A lone tryptophan marks one edge of this site, a broad aromatic side chain on a surface otherwise built mostly from small and greasy helical residues. It belongs to a DUF3077 domain-containing protein from Paracoccus, and the binder set against it is an 89-residue minibinder made of three helices.

Target sequence: MSYPFHPENIIKTDQPEEWAGSCSYLVGSLVRTAQLALENTGSGACTDEERISAAASTLEIAQALLGIVIDGTEALQAKAGAGLYRRDEE

Starting binder sequence: SSLLEELVEAFAEFVKNAEIFAAKAASGDESEDFPEALKNLLEAALKFDKIIVEILEELKDYPGIQDILDKAKESVDKLEDALEKLFPN

Backbone model:
Amino acid sequence: MSYPFHPENIIKTDQPEEWAGSCSYLVGSLVRTAQLALENTGSGACTDEERISAAASTLEIAQALLGIVIDGTEALQAKAGAGLYRRDEE
Amino acid sequence: SSLLEELVEAFAEFVKNAEIFAAKAASGDESEDFPEALKNLLEAALKFDKIIVEILEELKDYPGIQDILDKAKESVDKLEDALEKLFPN
């Protein structure tokens, strides 16, 4: 069974105050896990091919999550240029 | 210091800049610091992505890694293009 990965369901790009927490927890966990997998040679728990494939896929997910944050910053910058984030008169 | 240590450090820098950018975006800060915060965040993301490419290059002889490496290179290219477009020299 495969589970489709939808990073936009995990990181709410329209809620920038939550980005740092979401990125720190999720991406940091993924980076640490990939590091441990890549350093865990000779354990016998799986083949080297399985270990390397899992670590590489983990790094791919970490990049996808960063990409979602980056896409969100471009949208917020465009809206800031239109004055959407400022409420001077209300 | 290994590529893995560099990746952890690059991620820590990304988190720091994400917190700065998110705080400015949430407050509606239109000061001159907002474009600088965005640039710093994008530069930190680019460094993170480039280190991932370096790691994957070392692993590319394993089955299935080349496809992931190709995607990682596309991510780097997109970030470089975004930085050049938003902050040209």

The tryptophan is the target's Trp19. Near it, the starting binder places Phe21, which also touches the target's Thr73. Further along binder helix 1, Phe14 reaches target Cys23, Leu66 and Val69. Binder helix 2 crosses the middle of the site, where Leu42 and Ala45 meet target Ile70 and Asp49 hydrogen-bonds to target Gln63. Binder helix 3 adds Ile68 against target Ala56 and Glu60, with Lys71 forming a salt bridge to the same Glu60.

Structures and binding effects alike are computed by a model that rates the interface; nothing is measured. Each variant is compared with the working design, the best so far, and replaces it only if the modelled interface improves.

Q: Binder Phe21 sits on helix 1 beside target Trp19 and Thr73. What does the mutation phenylalanine 21 to glutamine do?

A: The modelled interface holds about steady, so the working design keeps Phe21. Phenylalanine touches both Trp19 and Thr73; glutamine keeps only Thr73, and binder Leu42 loses its contact with target Ile70. Glutamine is polar and lacks an aromatic ring, which probably explains the lost tryptophan contact, yet the prediction hardly registers it.

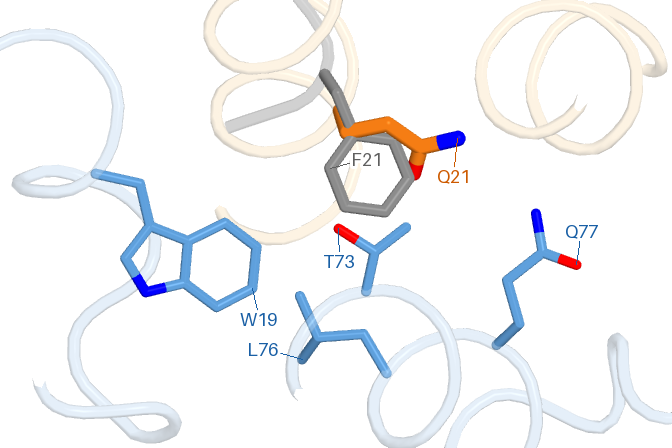
Close-up of phenylalanine 21 to glutamine, with the old side chain gray, the new one orange and target residues Trp19, Thr73, Leu76 and Gln77 blue. Dashes in these pictures mark polar contacts in a single prediction; some don't hold up in repeat predictions, and the text doesn't count them.

Q: Binder Ala45 lies mid-helix 2, against target Ile70. What follows from alanine 45 to methionine?

A: The modelled interface deteriorates greatly, and alanine stays. Alanine makes a small contact with Ile70. With methionine, the model cannot settle on a trustworthy placement, so there are no new contacts to interpret. Methionine is much larger than alanine, and the added bulk may be hard to accommodate here, but that is only an inference.

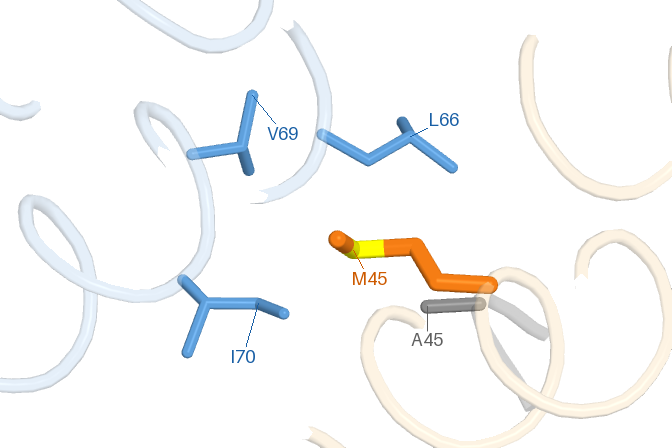
Close-up of alanine 45 to methionine, near target residues Leu66, Val69 and Ile70.

Q: Binder Leu38, near the start of helix 2, rests on target Gln77. What does leucine 38 to tyrosine change?

A: The modelled interface plainly improves, and the working design now carries Tyr38. Leucine touches Gln77 alone, while tyrosine covers both Thr73 and Gln77. Around it, binder Phe21 gains Gln77 and binder Leu41 gains Ile70, though binder Leu79 lets go of Ile70. A likely reason is that tyrosine's larger ring spans more surface while its hydroxyl tolerates polar neighbors.

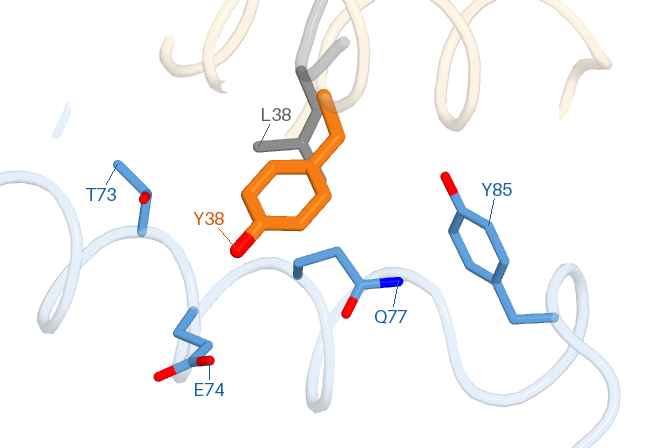
Close-up of leucine 38 to tyrosine, near target residues Thr73, Glu74, Gln77 and Tyr85.

Q: Binder Ile68, on helix 3, packs against target Ala56 and Glu60. How does isoleucine 68 to tryptophan fare?

A: The modelled interface deteriorates, so Ile68 remains. Tryptophan keeps both old contacts and adds target Ser57, but the salt bridge between binder Lys71 and target Glu60 disappears. Binder Leu41 and Ala45 also lose Ile70, while scattered contacts appear elsewhere. The bulky ring system may be displacing its neighbors, so that one extra contact costs several others.

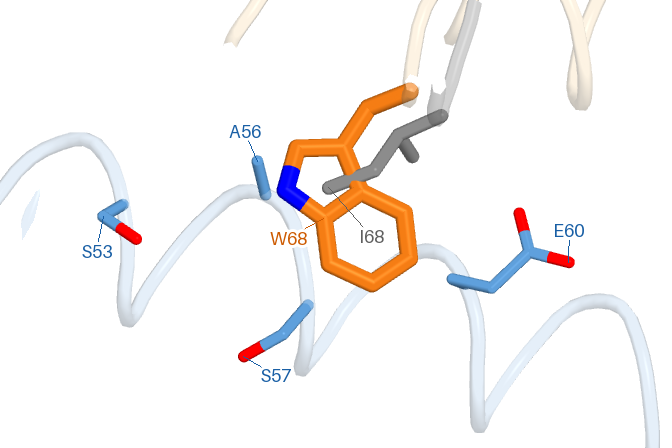
Close-up of isoleucine 68 to tryptophan, near target residues Ser53, Ala56, Ser57 and Glu60.

Q: Binder Glu30 sits in the loop before helix 2 and has no steady contact with the target. What happens with glutamate 30 to isoleucine?

A: The modelled interface stays about level, and Glu30 is kept. Isoleucine does find something to touch, target Gly83 and Arg86, and binder Tyr38 picks up target Glu74. These gains bring no clear predicted benefit. Perhaps a greasy side chain gets little from glycine and a charged arginine.

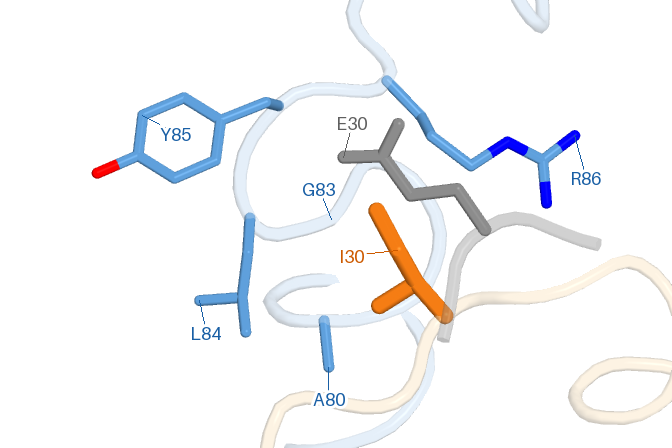
Close-up of glutamate 30 to isoleucine, near target residues Ala80, Gly83, Leu84, Tyr85 and Arg86.

Q: Binder Phe14, on helix 1, now reaches target Cys23, Leu66, Val69 and Ile70. What does phenylalanine 14 to asparagine do?

A: The modelled interface deteriorates, and Phe14 stays in the working design. Asparagine holds none of the four contacts steadily, and the whole pose shifts. Binder Phe11 loses Cys23 and binder Glu19 loses target Ala20, with only partial replacements from helix 2. Asparagine is small and polar, so it likely makes a poor substitute for an aromatic ring among greasy residues.

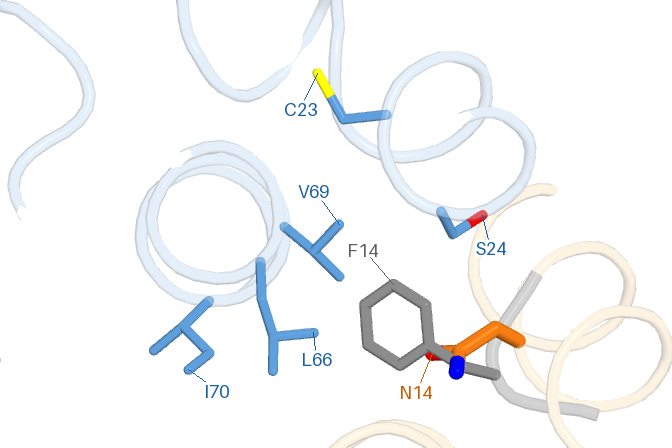
Close-up of phenylalanine 14 to asparagine, near target residues Cys23, Ser24, Leu66, Val69 and Ile70.

Q: Position 45 comes up again, still an alanine touching target Ile70. What does alanine 45 to lysine bring?

A: The modelled interface improves greatly, and Lys45 joins Tyr38 in the working design. Lysine keeps Ile70 and adds target Leu66, while binder Phe14 gives up Cys23 and binder Val15 gives up target Ser24. Lysine's long carbon chain can cover greasy residues while its charge stays near water, which may be what suits this spot. Length alone is not enough, since methionine fails here, although it is tried before Tyr38 is in place.

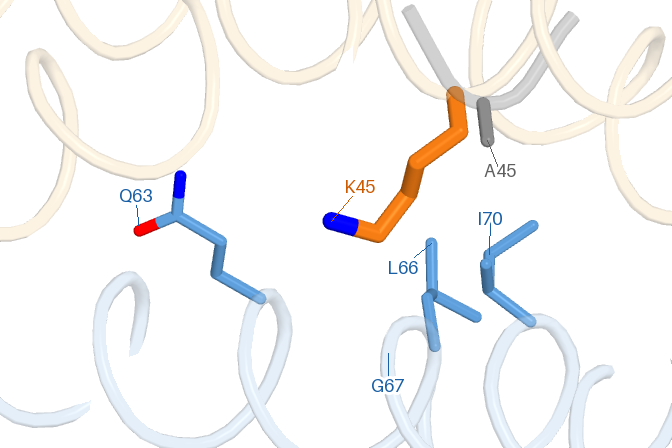
Close-up of alanine 45 to lysine, near target residues Gln63, Leu66, Gly67 and Ile70.

Q: Binder Phe14 now touches target Leu66, Val69 and Ile70. Can another greasy residue stand in, as in phenylalanine 14 to isoleucine?

A: The modelled interface deteriorates, and phenylalanine is retained. Isoleucine reaches only Leu66, leaving Val69 and Ile70 uncovered. Binder Tyr38 gains a hydrogen bond to target Glu74, but that does not rescue the prediction. Isoleucine is greasy yet smaller than phenylalanine, so the shortfall probably lies in the surface it covers.

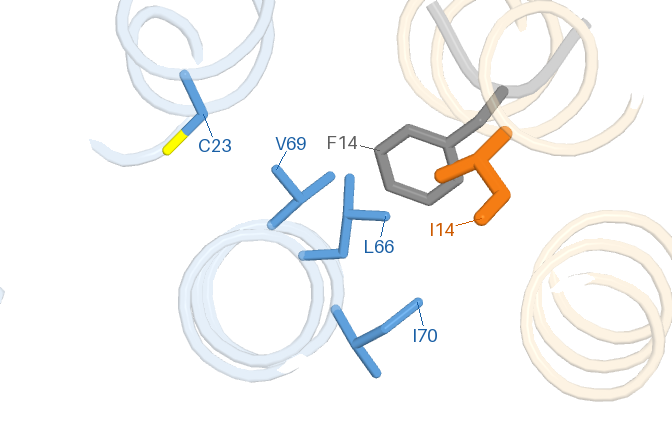
Close-up of phenylalanine 14 to isoleucine, near target residues Cys23, Leu66, Val69 and Ile70.

Q: Binder Val8, on helix 1, only grazes target Val31 and Gln35. What does valine 8 to histidine do?

A: The modelled interface is essentially unchanged, and Val8 stays. Histidine looks busier on paper: it packs against target Val31 and Arg32 and hydrogen-bonds to Gln35. A plausible reading is that these polar interactions replace ones already made with water, leaving little net gain.

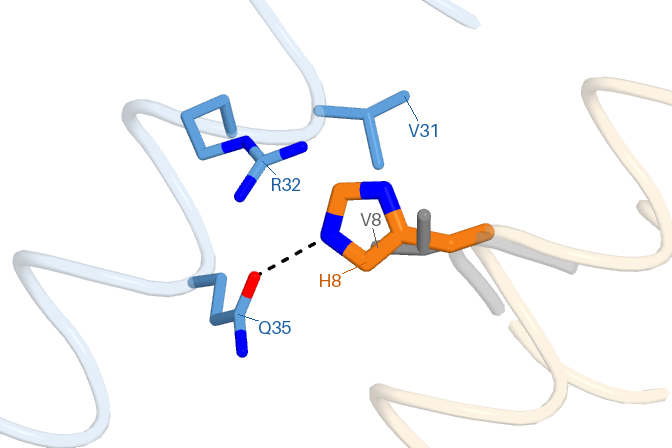
Close-up of valine 8 to histidine, near target residues Val31, Arg32 and Gln35.

Q: Binder Asp49, on helix 2, hydrogen-bonds to target Gln63 and packs against it. What does aspartate 49 to glutamate do?

A: The modelled interface deteriorates greatly, so Asp49 is kept. The contacts do not show why: glutamate also packs on Gln63 and hydrogen-bonds to it, and binder Tyr38 even gains a hydrogen bond to target Glu74. Glutamate has the same charge but a longer side chain, so the spot may be sensitive to size.

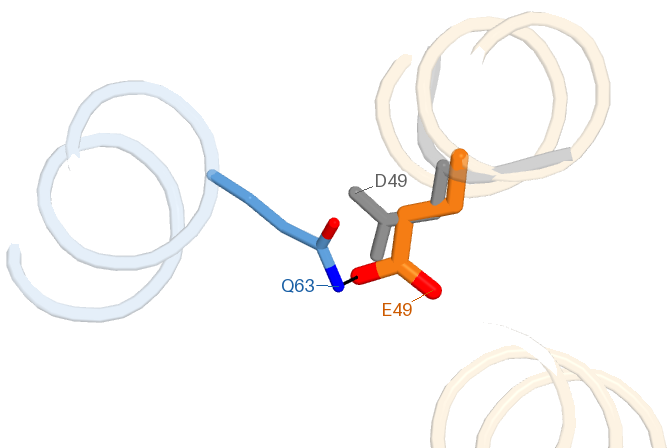
Close-up of aspartate 49 to glutamate, near target residue Gln63.

Q: Back on helix 3, binder Ile68 still rests on target Ala56 and Glu60. How does isoleucine 68 to leucine compare?

A: The modelled interface barely moves, and isoleucine remains. Leucine makes the same two contacts, and binder Phe48 adds target Gln63. The two side chains are equally greasy and nearly equal in size, which fits the even result. Tryptophan, far larger, is the one that does harm here.

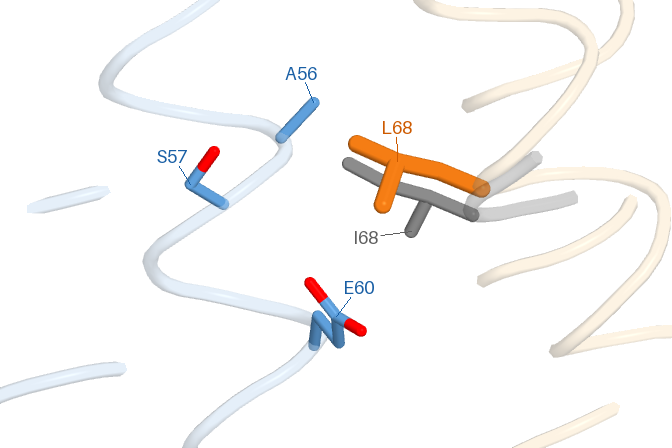
Close-up of isoleucine 68 to leucine, near target residues Ala56, Ser57 and Glu60.

Q: What if binder Asp49 keeps its size but loses its charge, through aspartate 49 to asparagine?

A: The modelled interface deteriorates greatly again, and Asp49 holds its place. Asparagine still hydrogen-bonds to target Gln63 and packs on it. Elsewhere, binder Phe11 loses Cys23, while Val15 and Glu19 both lose target Ala20. Since glutamate keeps the charge and asparagine the approximate size, aspartate's combination of the two may matter, though the contacts at Gln63 cannot confirm it.

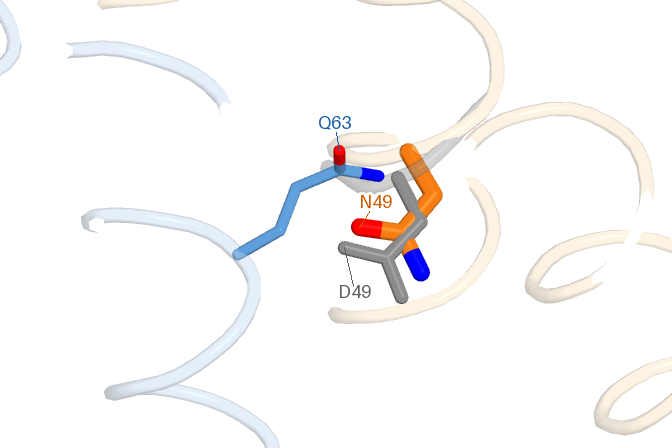
Close-up of aspartate 49 to asparagine, near target residue Gln63.

Q: Binder Leu7, on helix 1, packs against target Val31. What happens when leucine 7 to glycine strips the side chain away?

A: The modelled interface stays about the same, and Leu7 is kept. Glycine has no side chain to reach Val31, and nearby binder Leu4 also loses target Leu38 and Glu39. Meanwhile, binder Tyr38 gains a hydrogen bond to target Glu74 and Phe48 gains Gln63. Those gains may offset the losses; either way, Leu7 appears to contribute little to the prediction.

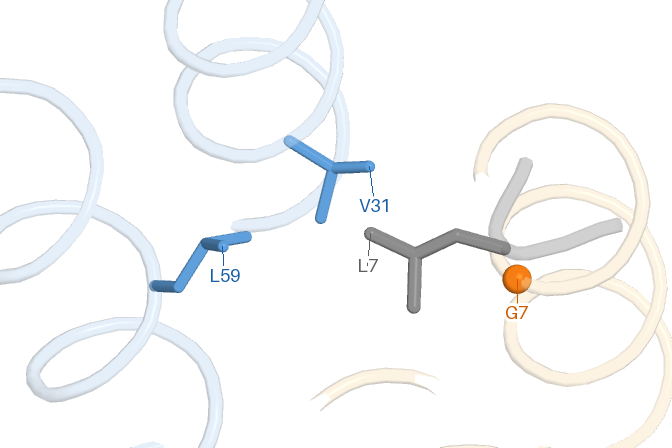
Close-up of leucine 7 to glycine, near target residues Val31 and Leu59.

Q: Binder Leu41, on helix 2, packs on target Ile70. What does the small trim from leucine 41 to valine do?

A: The modelled interface deteriorates greatly, and leucine stays. Valine merely grazes Ile70 and Thr73. Contacts on helix 1 thin out too: binder Val15 and Glu19 lose target Ala20, and Ala22 loses target Pro16. Valine is shorter than leucine, which likely accounts for the weaker hold on Ile70, though perhaps not for the full size of the drop.

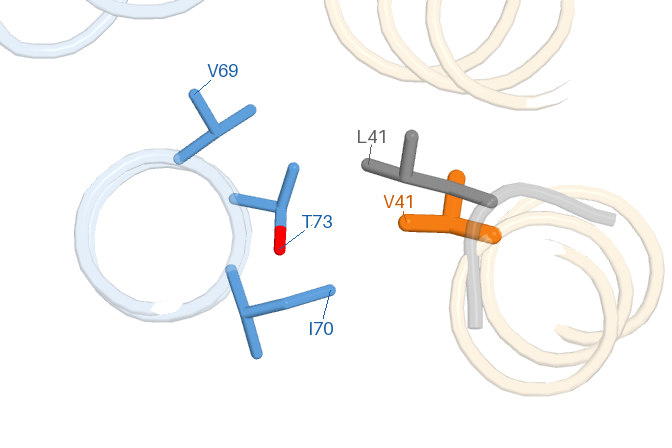
Close-up of leucine 41 to valine, near target residues Val69, Ile70 and Thr73.

Q: Binder Phe34, at the start of helix 2, has no steady contact with the target. Does phenylalanine 34 to threonine matter?

A: Yes: the modelled interface deteriorates greatly, and Phe34 remains. Threonine only brushes target Tyr85, while binder Ala25 gains Leu76 and Tyr38 gains a hydrogen bond to Glu74. Direct contacts therefore do not explain the loss. Phenylalanine is large and greasy, so it may instead help hold the binder itself together, but nothing here tests that.

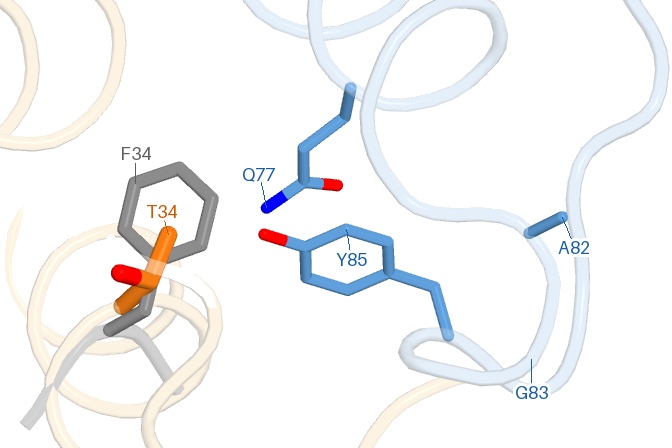
Close-up of phenylalanine 34 to threonine, near target residues Gln77, Ala82, Gly83 and Tyr85.

Q: Binder Pro63, in the loop between helices 2 and 3, packs on target Glu49. What does proline 63 to serine do?

A: The modelled interface is about as good as before, and proline stays. Serine exchanges the packing for a hydrogen bond from the binder's own backbone to Glu49, and binder Phe21 gains Leu76. One contact with Glu49 seems to stand in for the other.

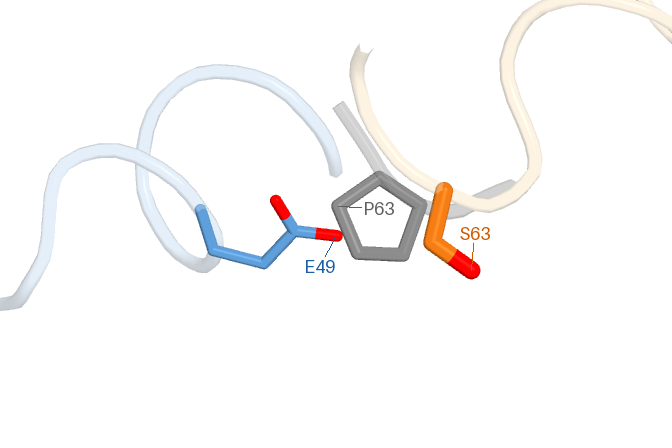
Close-up of proline 63 to serine, near target residue Glu49.

Q: Binder Lys45 covers target Leu66 and Ile70 from the middle of helix 2. What becomes of it under lysine 45 to proline?

A: The modelled interface deteriorates greatly, and Lys45 is kept. Proline touches the same two target residues, so local contacts alone do not explain the fall. Nearby, binder Phe11 loses Leu66 and Phe14 loses Ile70. Proline tends to disrupt a helix when placed mid-helix, and that is the likeliest reason.

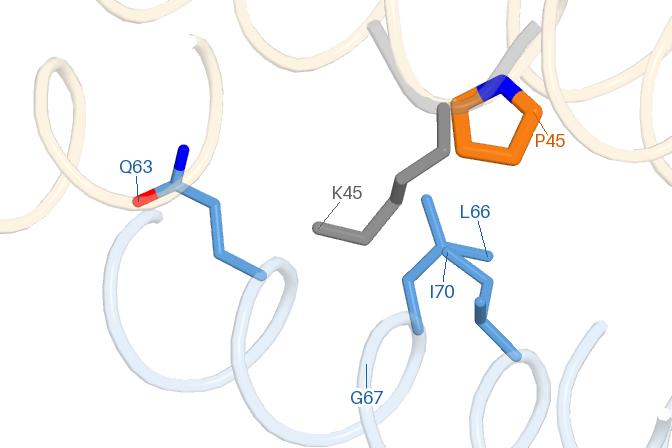
Close-up of lysine 45 to proline, near target residues Gln63, Leu66, Gly67 and Ile70.

Q: Binder Ala22, on helix 1, packs lightly on target Pro16. What does alanine 22 to glycine do?

A: The modelled interface again holds about steady, and Ala22 stays. Glycine just skims Pro16 and Glu17. Binder Phe14 and Leu41 lose Ile70, while binder Val15, Ala18 and Phe21 gain contacts with Ser24, Ala20 and Leu76 respectively. Removing one small methyl group seems to cost little here, and the mixed gains and losses may roughly cancel.

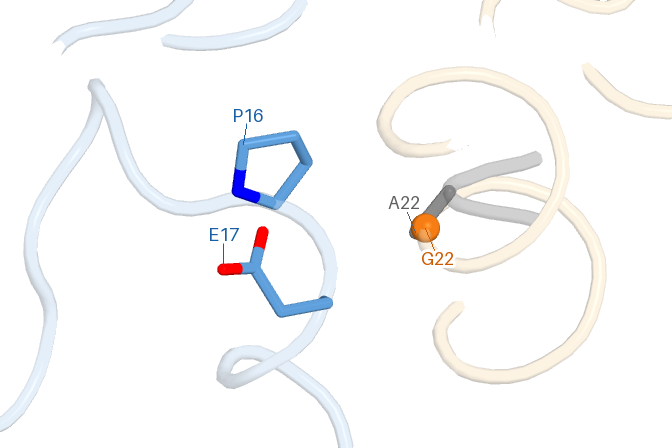
Close-up of alanine 22 to glycine, near target residues Pro16 and Glu17.

The best design overall is therefore the starting binder with two mutations, leucine 38 to tyrosine and alanine 45 to lysine. Its modelled interface is far better than the starting one, and the model is confident in the pose.

Final binder sequence: SSLLEELVEAFAEFVKNAEIFAAKAASGDESEDFPEAYKNLLEAKLKFDKIIVEILEELKDYPGIQDILDKAKESVDKLEDALEKLFPN

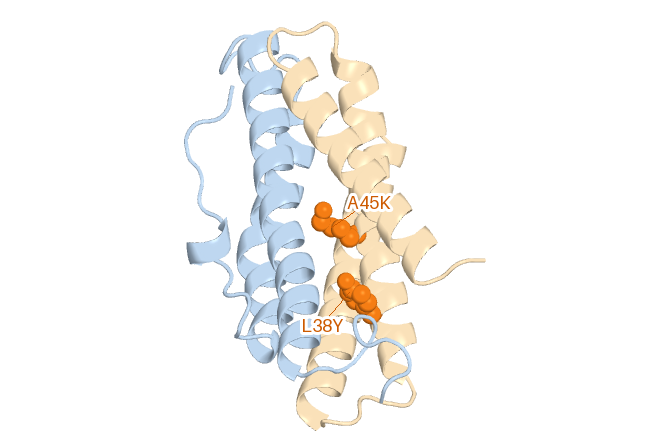
The whole final complex, with the target pale blue, the binder pale orange, and the side chains changed from the start, Tyr38 and Lys45, as orange spheres.

What does this target want from a binder? The predictions favor a greasy center with carefully chosen polar positions around it. Opposite target Leu66, Val69 and Ile70, binder position 14 wants a large aromatic side chain: phenylalanine outperforms both isoleucine and asparagine. Position 41 wants leucine's full length against Ile70, as valine falls well short.

Position 45 favors lysine, which pairs a long carbon chain with a charge. Methionine and proline both do badly there, so neither length nor contact with Leu66 and Ile70 is sufficient by itself. Position 38 favors tyrosine over leucine, facing target Thr73 and Gln77.

Position 49, against target Gln63, is best left as aspartate. Glutamate and asparagine keep the hydrogen bond yet fare far worse, for reasons the contacts leave open. Position 68, beside Ala56 and Glu60, accepts isoleucine or leucine but not bulky tryptophan, whose arrival coincides with the loss of the Lys71 salt bridge to Glu60. Position 34 should stay phenylalanine even though it has no steady contact with the target.

Positions 7, 8, 21, 22, 30 and 63 look more forgiving, since the single mutations tried there change little. That includes Phe21 beside Trp19, though it is tested only before Tyr38 and Lys45 are in place. The main things to avoid are small or polar replacements at position 14, a proline within helix 2, and the assumption that more contacts mean a better interface. Several variants here gain contacts without any predicted benefit, and whether any of these designs truly binds remains unknown.